Mutations of a nanobody at the surface of an SAP domain

The target is the SAP domain-containing protein from Attini, and the binder is a nanobody of 119 residues.

Target sequence: METLGQIGPVADKIRTSSRPAVYALYRLIFEKEGDRTSRRQLRGFRGFDFNDASDEYGGKLEYAAVFSIGDLTSMCNILGLDYTGSKEELRQRIIRALMNIGT

Starting nanobody sequence: QVQLQESGGGLVQAGGSLRLSCAASGSIGSADRIGWYRQAPGKLRELVAAIFDSGSKLYADSVKGRFTISRDNAKNTVYLQMNSLKAEDTAVYYCNAASSYGGRFIRYWGQGTQVTVSS

Predicted starting complex, target first:
């Protein structure tokens, strides 16, 4: 299983993006407040092990709804994803990409 | 195993206040995040507020400035103070705890408590 840090463009964005952007992605993934270890933990993330039919997927979608469109856009930028569309589209795109790292 | 018990729901007039409590018990004494979700009839469930183990807090835009989440670590209890209540705040409120440990992510849900805001 690949990690985010093994995808060159994503690793570069984790390194160079602002603290607010990195911390937004960290909070979405780990549901924890960011700190000085957040970039390292993000690089080591191997993806969610649930699928889009699971309760875990639904729970993450519901949690992600509190993030602003600016935060969601920042996450897409780090992950190399299209950042156009509604908040709902961005949430689904981000979570699905994090289920399928390296594919 | 974490068990969650909500209390403090009820009927209140618009503009009024309620305080919800969520007592956590069981084997996990400090979840990474504890929060409140709500679901109104015919609507999707939404996160209302969360408090992290660091003490940092997160609020839905619809409740910012009106709701306050707090945590009493000694009692392993989380509170939601709801002020300036509106009819649109009427919902079942669910306490929820989340843990991210060993690469696994687990959520625990309470049974829910009804909040009804009358005009």
């Amino acid at each position: 299983m690949e990690t985010l840090g093994q995808i060159g463009p994503v690793a570069d964005k984790i390194r160079t993006s602002s603290r607010p952007a990195v911390y937004a992605l960290y909070r979405l993934i780990f549901e924890k407040e960011g700190d000085r270890t957040s970039r390292r933990q993000l690089r080591g993330f191997r993806g969610f092990d649930f699928n889009d039919a699971s309760d875990e997927y639904g729970g993450k979608l519901e949690y992600a709804a509190v993030f602003s469109i600016g935060d969601l856009t920042s996450m897409c930028n780090i992950l190399g994803l299209d950042y156009t569309g509604s908040k709902e589209e961005l949430r689904q795109r981000i979570i699905r990409a994090l289920m399928n790292i390296g594919t | 195993q974490v068990q969650l018990q909500e209390s403090g729901g009820g009927l209140v007039q618009a503009g009024g206040s309620l305080r919800l409590s969520c007592a956590a018990s069981g084997s996990i004494g400090s979840a990474d995040r504890i929060g409140w979700y709500r679901q109104a009839p015919g609507k999707l469930r939404e996160l209302v507020a969360a408090i992290f183990d660091s003490g940092s807090k997160l609020y839905a835009d619809s409740v910012k400035g009106r709701f306050t989440i707090s945590r009493d670590n000694a009692k392993n209890t989380v509170y939601l103070q709801m002020n300036s209540l509106k009819a649109e705040d009427t919902a079942v409120y669910y306490c929820n705890a989340a843990s991210s440990y060993g690469g696994r992510f687990i959520r625990y849900w309470g049974q829910g408590t009804q909040v009804t805001v009358s005009s």

Every structure and every binding outcome described here comes from computational prediction, not from laboratory measurement. Residues are numbered sequentially along each chain.

The first round combines two mutations, leucine 58 to methionine in CDR2 and arginine 104 to lysine in CDR3. Leu58 rests against the target's helical Val66, while Arg104 forms a salt bridge with the target's Asp49. The pair is predicted to stabilize the complex by a large margin and becomes the running best. Met58 now reaches Tyr63 and Phe67 of the target as well as Val66, whereas Lys104 makes only slight contact, with Glu56. The longer, flexible methionine probably suits this nonpolar patch, though the two mutations are not separated.

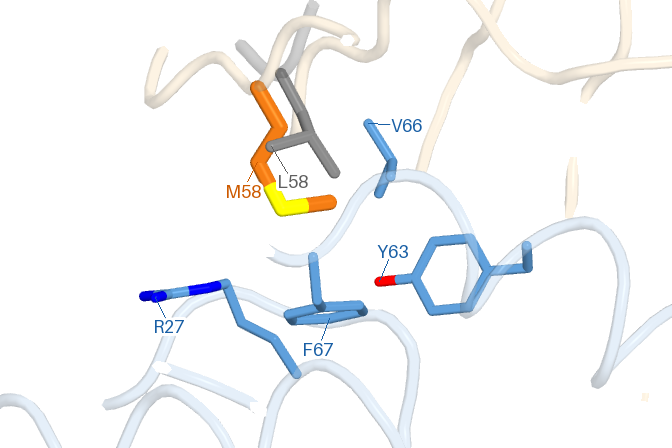
Leucine 58 to methionine, with target residues Arg27, Tyr63, Val66 and Phe67; the old side chain is gray, the new one orange and the target blue. In every panel, a dashed line is a polar contact in that particular model; the text counts only contacts that most of the models share.

The second round changes serine 54 to tyrosine, phenylalanine 105 to aspartate and arginine 107 to isoleucine. In the running best, Ser54 lies at the edge of the target's Glu33, Phe105 covers Phe30 and Glu31, and Arg107 forms a salt bridge with Glu31 while lying against Gly59. The triple mutant is computed to be strongly unfavorable and is dropped. The model cannot place it reliably, so no new contacts can be read. A likely reason is charge: Asp105 brings a negative group towards Glu31 just as Ile107 removes a positive one.

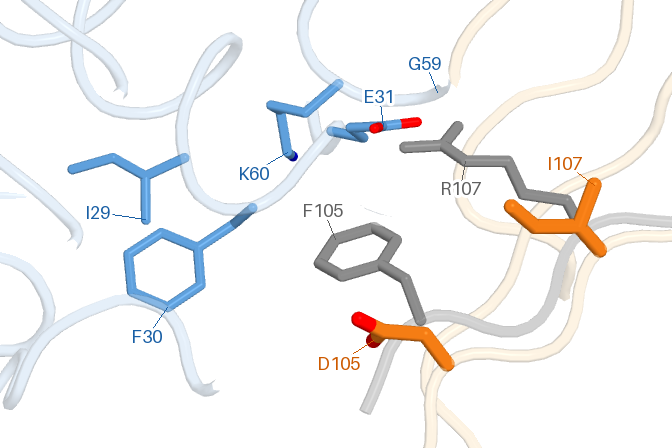
Phenylalanine 105 to aspartate and arginine 107 to isoleucine, laid onto the earlier design's pose, near target residues Phe30, Glu31 and Lys60.

Next come arginine 33 to proline in CDR1, phenylalanine 52 to methionine in CDR2 and alanine 98 to tyrosine in CDR3. Arg33 pairs with the target's Glu31 and touches Tyr63; Phe52 spans Arg27, Glu31, Lys32 and Glu33; Ala98 just meets Glu31. Together the mutations are predicted to destabilize the complex severely, and none is kept. Tyr98 does gain a hydrogen bond to the target's Lys60, and Met52 still covers much of the same surface. However, Pro33 cannot carry the salt bridge to Glu31, and the binder's Arg45 loses its own to Glu62. The loss of these charge pairs may outweigh the gain.

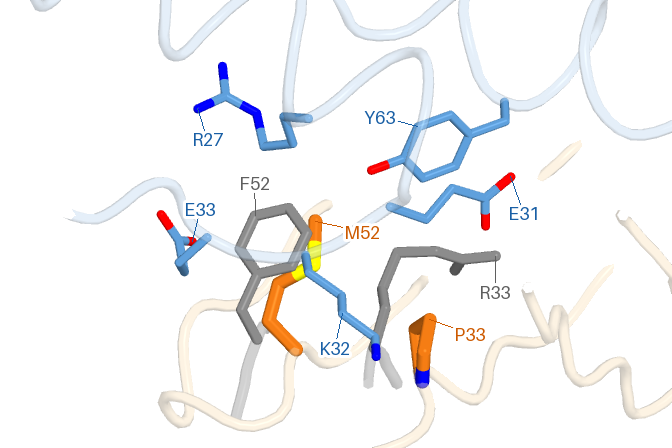
Arginine 33 to proline and phenylalanine 52 to methionine, with target residues Arg27, Glu31, Lys32, Glu33 and Tyr63.

The fourth round introduces three acidic residues: serine 54 to glutamate, methionine 58 to aspartate and arginine 107 to glutamate. Ser54 borders the target's Glu33, Met58 sits on Tyr63, Val66 and Phe67, and Arg107 is paired with Glu31. By the model, this variant is far less likely to bind, and the running best is unchanged. Its placement is too uncertain to give contacts. Repulsion is the probable problem, since Glu54 and Glu107 would face target glutamates.

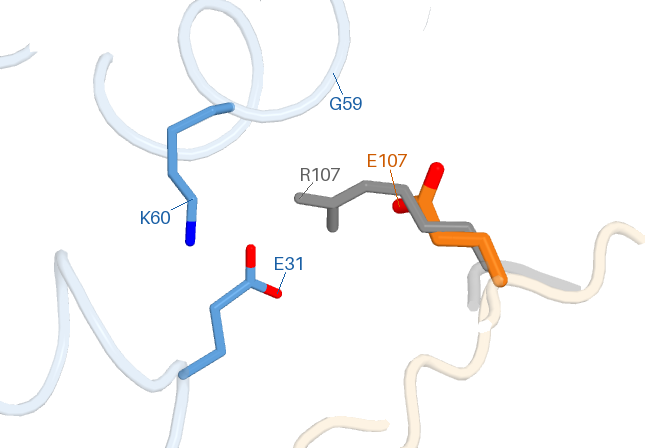
Arginine 107 to glutamate, laid onto the earlier design's pose, near target residues Glu31, Gly59 and Lys60.

In the fifth round, arginine 33 becomes aspartate, serine 54 becomes tyrosine and phenylalanine 105 becomes tyrosine. The residues replaced are the salt-bridge partner of the target's Glu31, the small neighbour of Glu33 and the aromatic cover over Phe30 and Glu31. The combination is predicted to be highly damaging and is discarded. Again no dependable arrangement emerges. Asp33 would set like charge against Glu31, which plausibly contributes, but the effect of either tyrosine cannot be isolated.

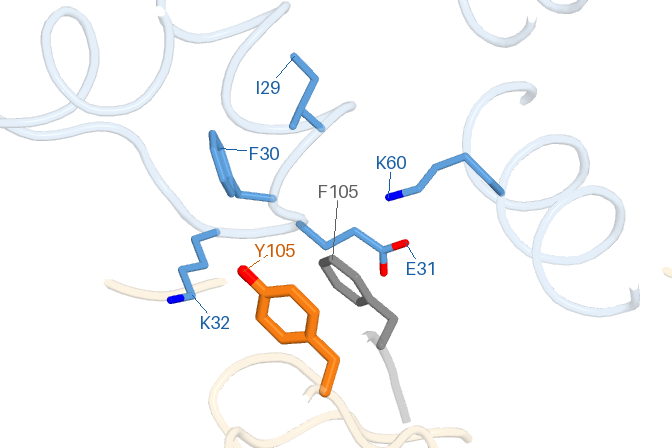
Phenylalanine 105 to tyrosine, laid onto the earlier design's pose, near target residues Phe30, Glu31, Lys32 and Lys60.

Two neighbours in CDR1 change in the sixth round, aspartate 32 to glycine and arginine 33 to alanine. Asp32 lies against the target's Lys32, and Arg33 holds Glu31 and touches Tyr63. The complex is computed to be much less stable, so both original residues remain. Gly32 keeps only slight contact with Glu31 and Lys32. Ala33 still touches Glu31 and forms a hydrogen bond with it, backbone to backbone, but its short side chain has neither the charge nor the reach of arginine, which probably explains part of the loss.

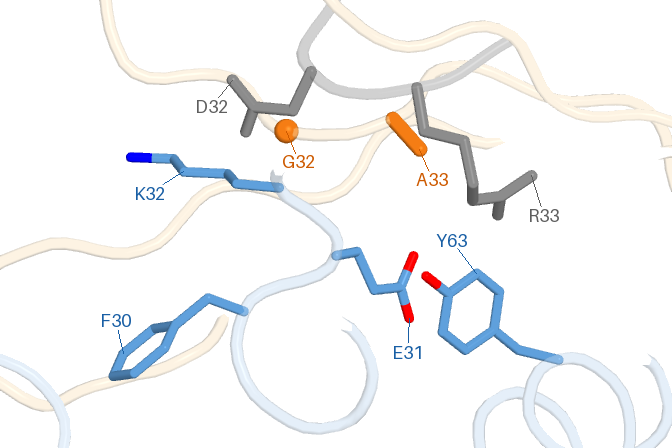
Aspartate 32 to glycine and arginine 33 to alanine, with target residues Phe30, Glu31, Lys32 and Tyr63.

The seventh round pairs aspartate 32 to asparagine with lysine 57 to isoleucine. Asp32 is in contact with the target's Lys32, while Lys57, in CDR2, has no steady contact with the target. This pair is predicted to be advantageous, and both mutations enter the running best. Asn32 stays against Lys32 and its side chain adds a hydrogen bond to the backbone of the target's Phe30, a plausible source of the gain. Ile57 still touches nothing steadily, so the contacts do not reveal its share.

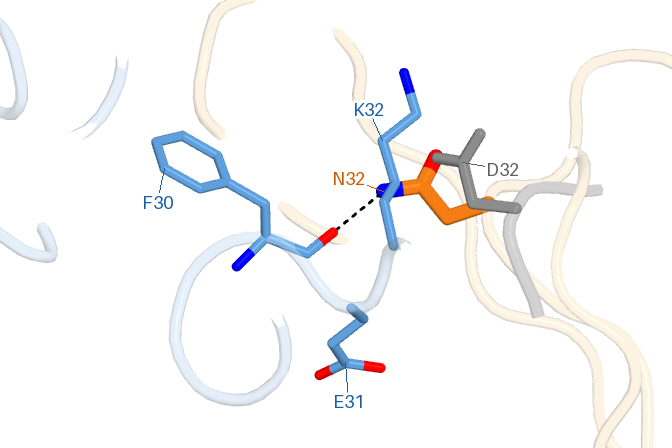
Aspartate 32 to asparagine, with target residues Phe30, Glu31 and Lys32.

Arginine 33 to glycine and phenylalanine 52 to serine make up the eighth round. Arg33 provides the salt bridge to the target's Glu31, and Phe52 covers Arg27, Glu31, Lys32 and Glu33. Modelled together, they are strongly destabilizing and are not carried forward. Gly33 has no steady contact, and Ser52 retains only Lys32. New contacts by Met58, Ala98 and Ser100 do not compensate. The likely cause is the loss of two large side chains from the centre of the interface.

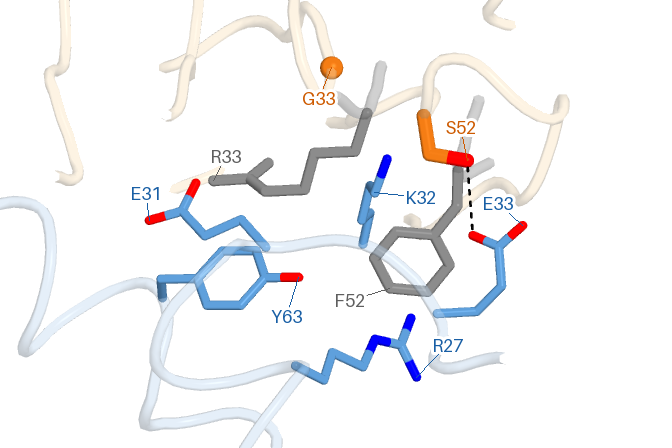
Arginine 33 to glycine and phenylalanine 52 to serine, with target residues Arg27, Glu31, Lys32, Glu33 and Tyr63.

The ninth round places glutamine at two positions, asparagine 32 to glutamine and phenylalanine 52 to glutamine. Asn32 bonds to the backbone of the target's Phe30 and lies on Lys32; Phe52 spans the stretch from Arg27 to Glu33. The double mutant is far less likely to bind, by the model, and is set aside. No trustworthy contacts are available. Glutamine lacks the aromatic face of Phe52, which may matter here, though the longer side chain at position 32 could also contribute.

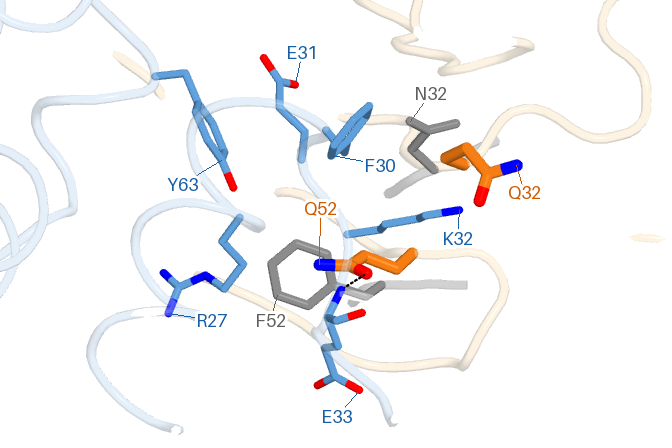
Asparagine 32 to glutamine and phenylalanine 52 to glutamine, with target residues Arg27, Phe30, Glu31, Lys32, Glu33 and Tyr63.

Three side chains shrink in the tenth round: serine 56 to glycine, serine 100 to alanine and phenylalanine 105 to valine. Ser56 sits on the target's Glu33, Ser100 has no steady contact, and Phe105 covers Phe30 and Glu31. The set is computed to be favorable and becomes part of the running best. The backbone of Ala100 now hydrogen-bonds to Lys32, Val105 keeps Glu31 but leaves Phe30, and Gly56 only grazes Glu33. Elsewhere, Leu47 gains a backbone hydrogen bond with Glu62 and Ala60 reaches Val66, while Asn32 loses its contacts. With gains and losses mixed, the contacts do not show which mutation helps.

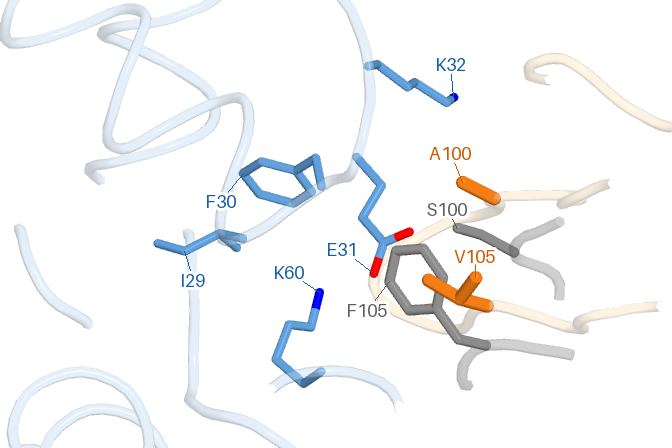
Phenylalanine 105 to valine and serine 100 to alanine, with target residues Ile29, Phe30, Glu31, Lys32 and Lys60.

The eleventh round joins arginine 33 to leucine with glycine 103 to proline in CDR3. Arg33 pairs with the target's Glu31 and rests on Tyr63, and Gly103 meets only the edge of Phe30. The pair is predicted to stabilize the complex, and both mutations are retained. Leu33 gives up the salt bridge but keeps Tyr63, and Arg107 still pairs with Glu31. Pro103 covers Phe30, Phe45 and Phe48, where a nonpolar side chain is a natural match and probably helps.

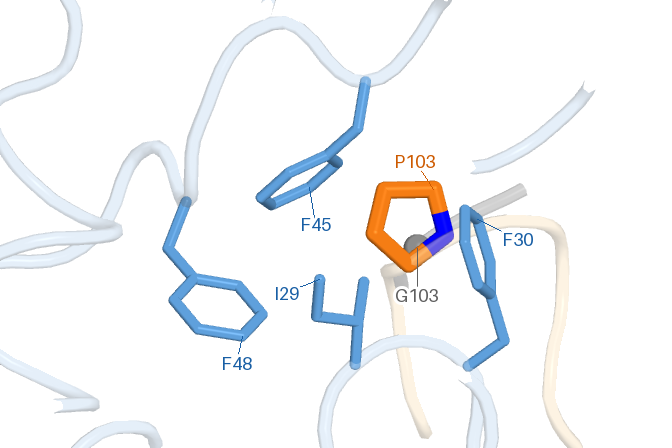
Glycine 103 to proline, with target residues Ile29, Phe30, Phe45 and Phe48.

The twelfth round replaces two glycines, glycine 56 with asparagine and glycine 102 with lysine. The backbone of Gly56 hydrogen-bonds to the target's Glu33, and Gly102 skims Phe30. This variant is predicted to be severely damaging, and both glycines stay. The new side chains have no reliable placement. Each adds bulk where there was none, so crowding is a possible cause.

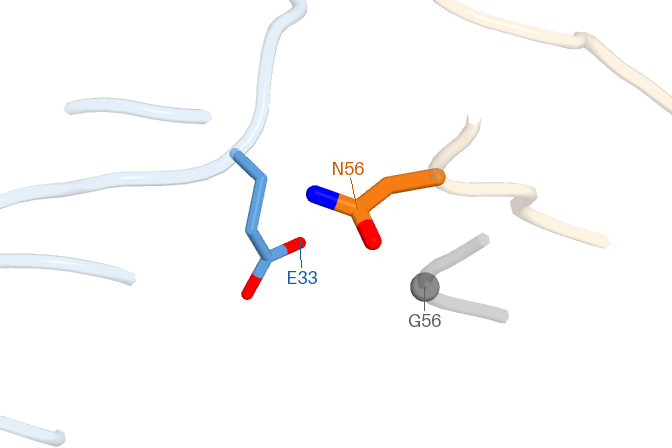
Glycine 56 to asparagine, with target residue Glu33.

Glycine 102 changes again in the thirteenth round, this time to leucine, alongside arginine 107 to asparagine. Gly102 lies at the margin of the target's Phe30; Arg107 pairs with Glu31 despite the like charge of nearby Lys60. The computed effect is strongly unfavorable, and the running best stands. The model offers no dependable contacts. Asn107 carries no charge to answer Glu31, a probable part of the loss.

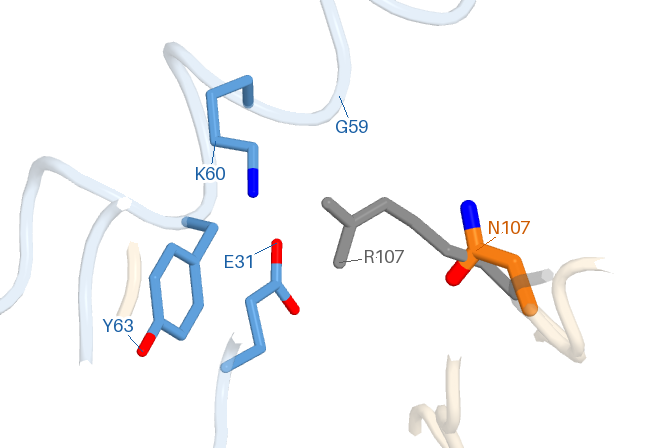
Arginine 107 to asparagine, laid onto the earlier design's pose, near target residues Glu31, Gly59, Lys60 and Tyr63.

The fourteenth round brings phenylalanine 52 to lysine, methionine 58 to leucine and arginine 107 to tyrosine. Phe52 covers the target's Arg27, Lys32 and Glu33, Met58 lies on Tyr63 and Val66, and Arg107 is bound to Glu31. The triple mutant is predicted to destabilize the complex greatly and goes no further. Its pose is unreliable. Lys52 would bring positive charge towards Arg27 and Lys32, a likely penalty, but the three effects remain entangled.

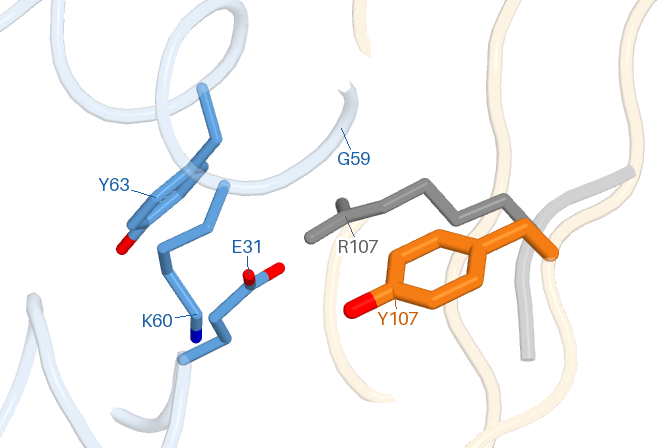
Arginine 107 to tyrosine, laid onto the earlier design's pose, near target residues Glu31, Gly59, Lys60 and Tyr63.

In the fifteenth round, phenylalanine 52 becomes arginine and glycine 102 becomes isoleucine. The first residue spans the target's Arg27, Lys32 and Glu33, and the second brushes Phe30. By the model, the variant is much less likely to bind, and neither mutation is adopted. The binder settles in a different pose, where Arg52 pairs with Glu31 and touches Tyr63 but also comes near the like-charged Lys60, and Ile102 sits against Asp49. A nonpolar side chain gains little from a charged aspartate, which may be one weakness of this arrangement.

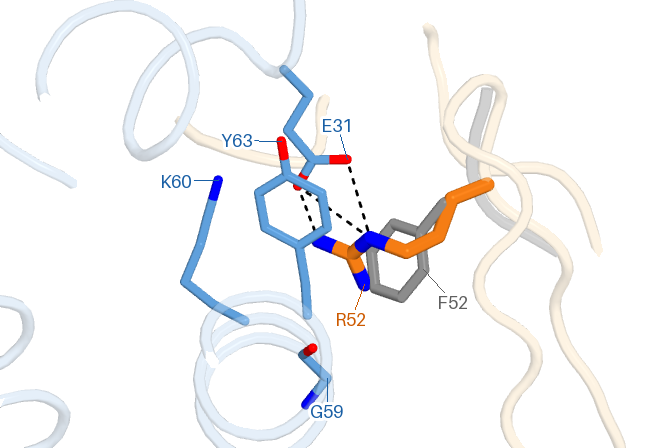
Phenylalanine 52 to arginine, with the old binder laid onto the new pose, near target residues Glu31, Gly59, Lys60 and Tyr63.

The sixteenth round takes leucine 33 to proline and tyrosine 59 to phenylalanine. Leu33 rests on the target's Tyr63, while Tyr59 makes marginal contact with Val66. The pair is computed to be unfavorable, though less drastically than many others, and is rejected. Pro33 loses Tyr63 and only skirts Glu31; Phe59 behaves as Tyr59 did. Asn32 also loses its contacts, and Phe52 leaves Arg27. The missing nonpolar contact with Tyr63 probably matters.

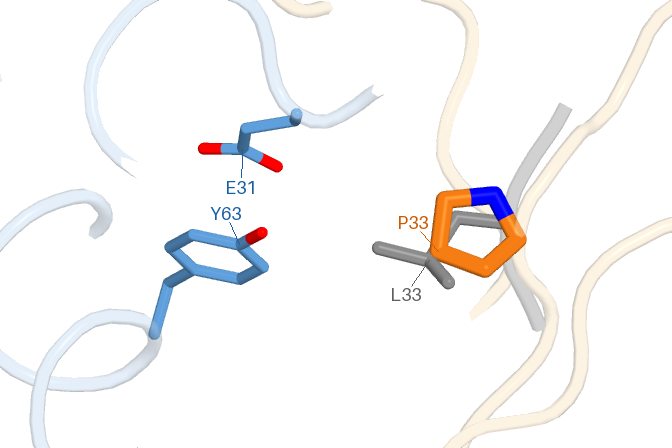
Leucine 33 to proline, with target residues Glu31 and Tyr63.

The seventeenth round puts glycine at two positions, leucine 33 to glycine and arginine 107 to glycine. Leu33 contacts the target's Tyr63, and Arg107 holds Glu31 through its salt bridge. The outcome is a large predicted destabilization, so neither change is kept. No reliable pose is found. Glycine can supply neither the nonpolar surface of leucine nor the charge of arginine, which fits the result.

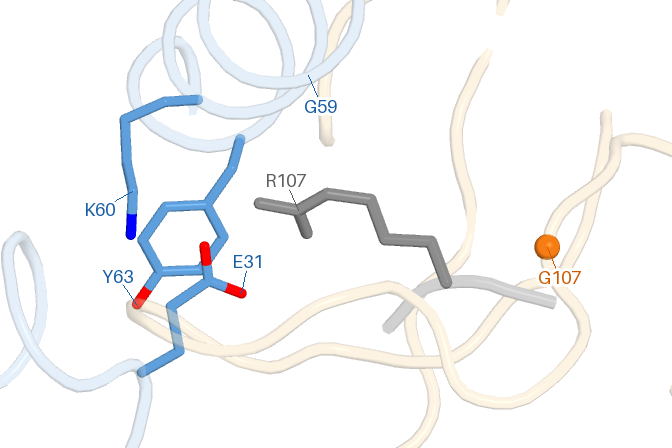
Arginine 107 to glycine, laid onto the earlier design's pose, near target residues Glu31, Gly59, Lys60 and Tyr63.

The overall best is therefore the design from the eleventh round, predicted to bind far better than the starting nanobody.

Final nanobody sequence: QVQLQESGGGLVQAGGSLRLSCAASGSIGSANLIGWYRQAPGKLRELVAAIFDSGGIMYADSVKGRFTISRDNAKNTVYLQMNSLKAEDTAVYYCNAASAYGPKVIRYWGQGTQVTVSS

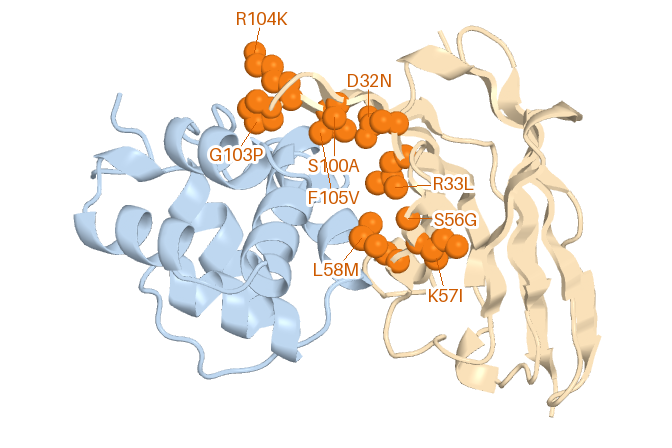
The whole final complex, target pale blue and binder pale orange, with side chains that differ from the start as orange spheres.

The predictions favor a binder that matches a surface of alternating charge and nonpolar patches. Against the target's Glu31, they favor arginine at binder position 107; every replacement tried there accompanies a large loss, although never alone. Arg45, never mutated, offers a similar pairing with Glu62, and Lys104 pairs with Asp49 in the final model. Position 52 appears to want phenylalanine across Arg27, Lys32 and Glu33, since methionine, serine, glutamine, lysine and arginine all appear in losing combinations. Nonpolar side chains suit Tyr63 and Val66, with leucine favored at 33 and methionine at 58, while proline at 103 covers the phenylalanines at 30, 45 and 48. Asparagine serves position 32 better than the glycine or glutamine tried. Small residues look safest at 54, 56 and 102, and valine is accepted at 105. What to avoid is acidic residues facing Glu31 or Glu33, glycine at 33 or 107, and bulk at 102. Because every round combines mutations, these remain preferences of the model rather than proven effects of single residues.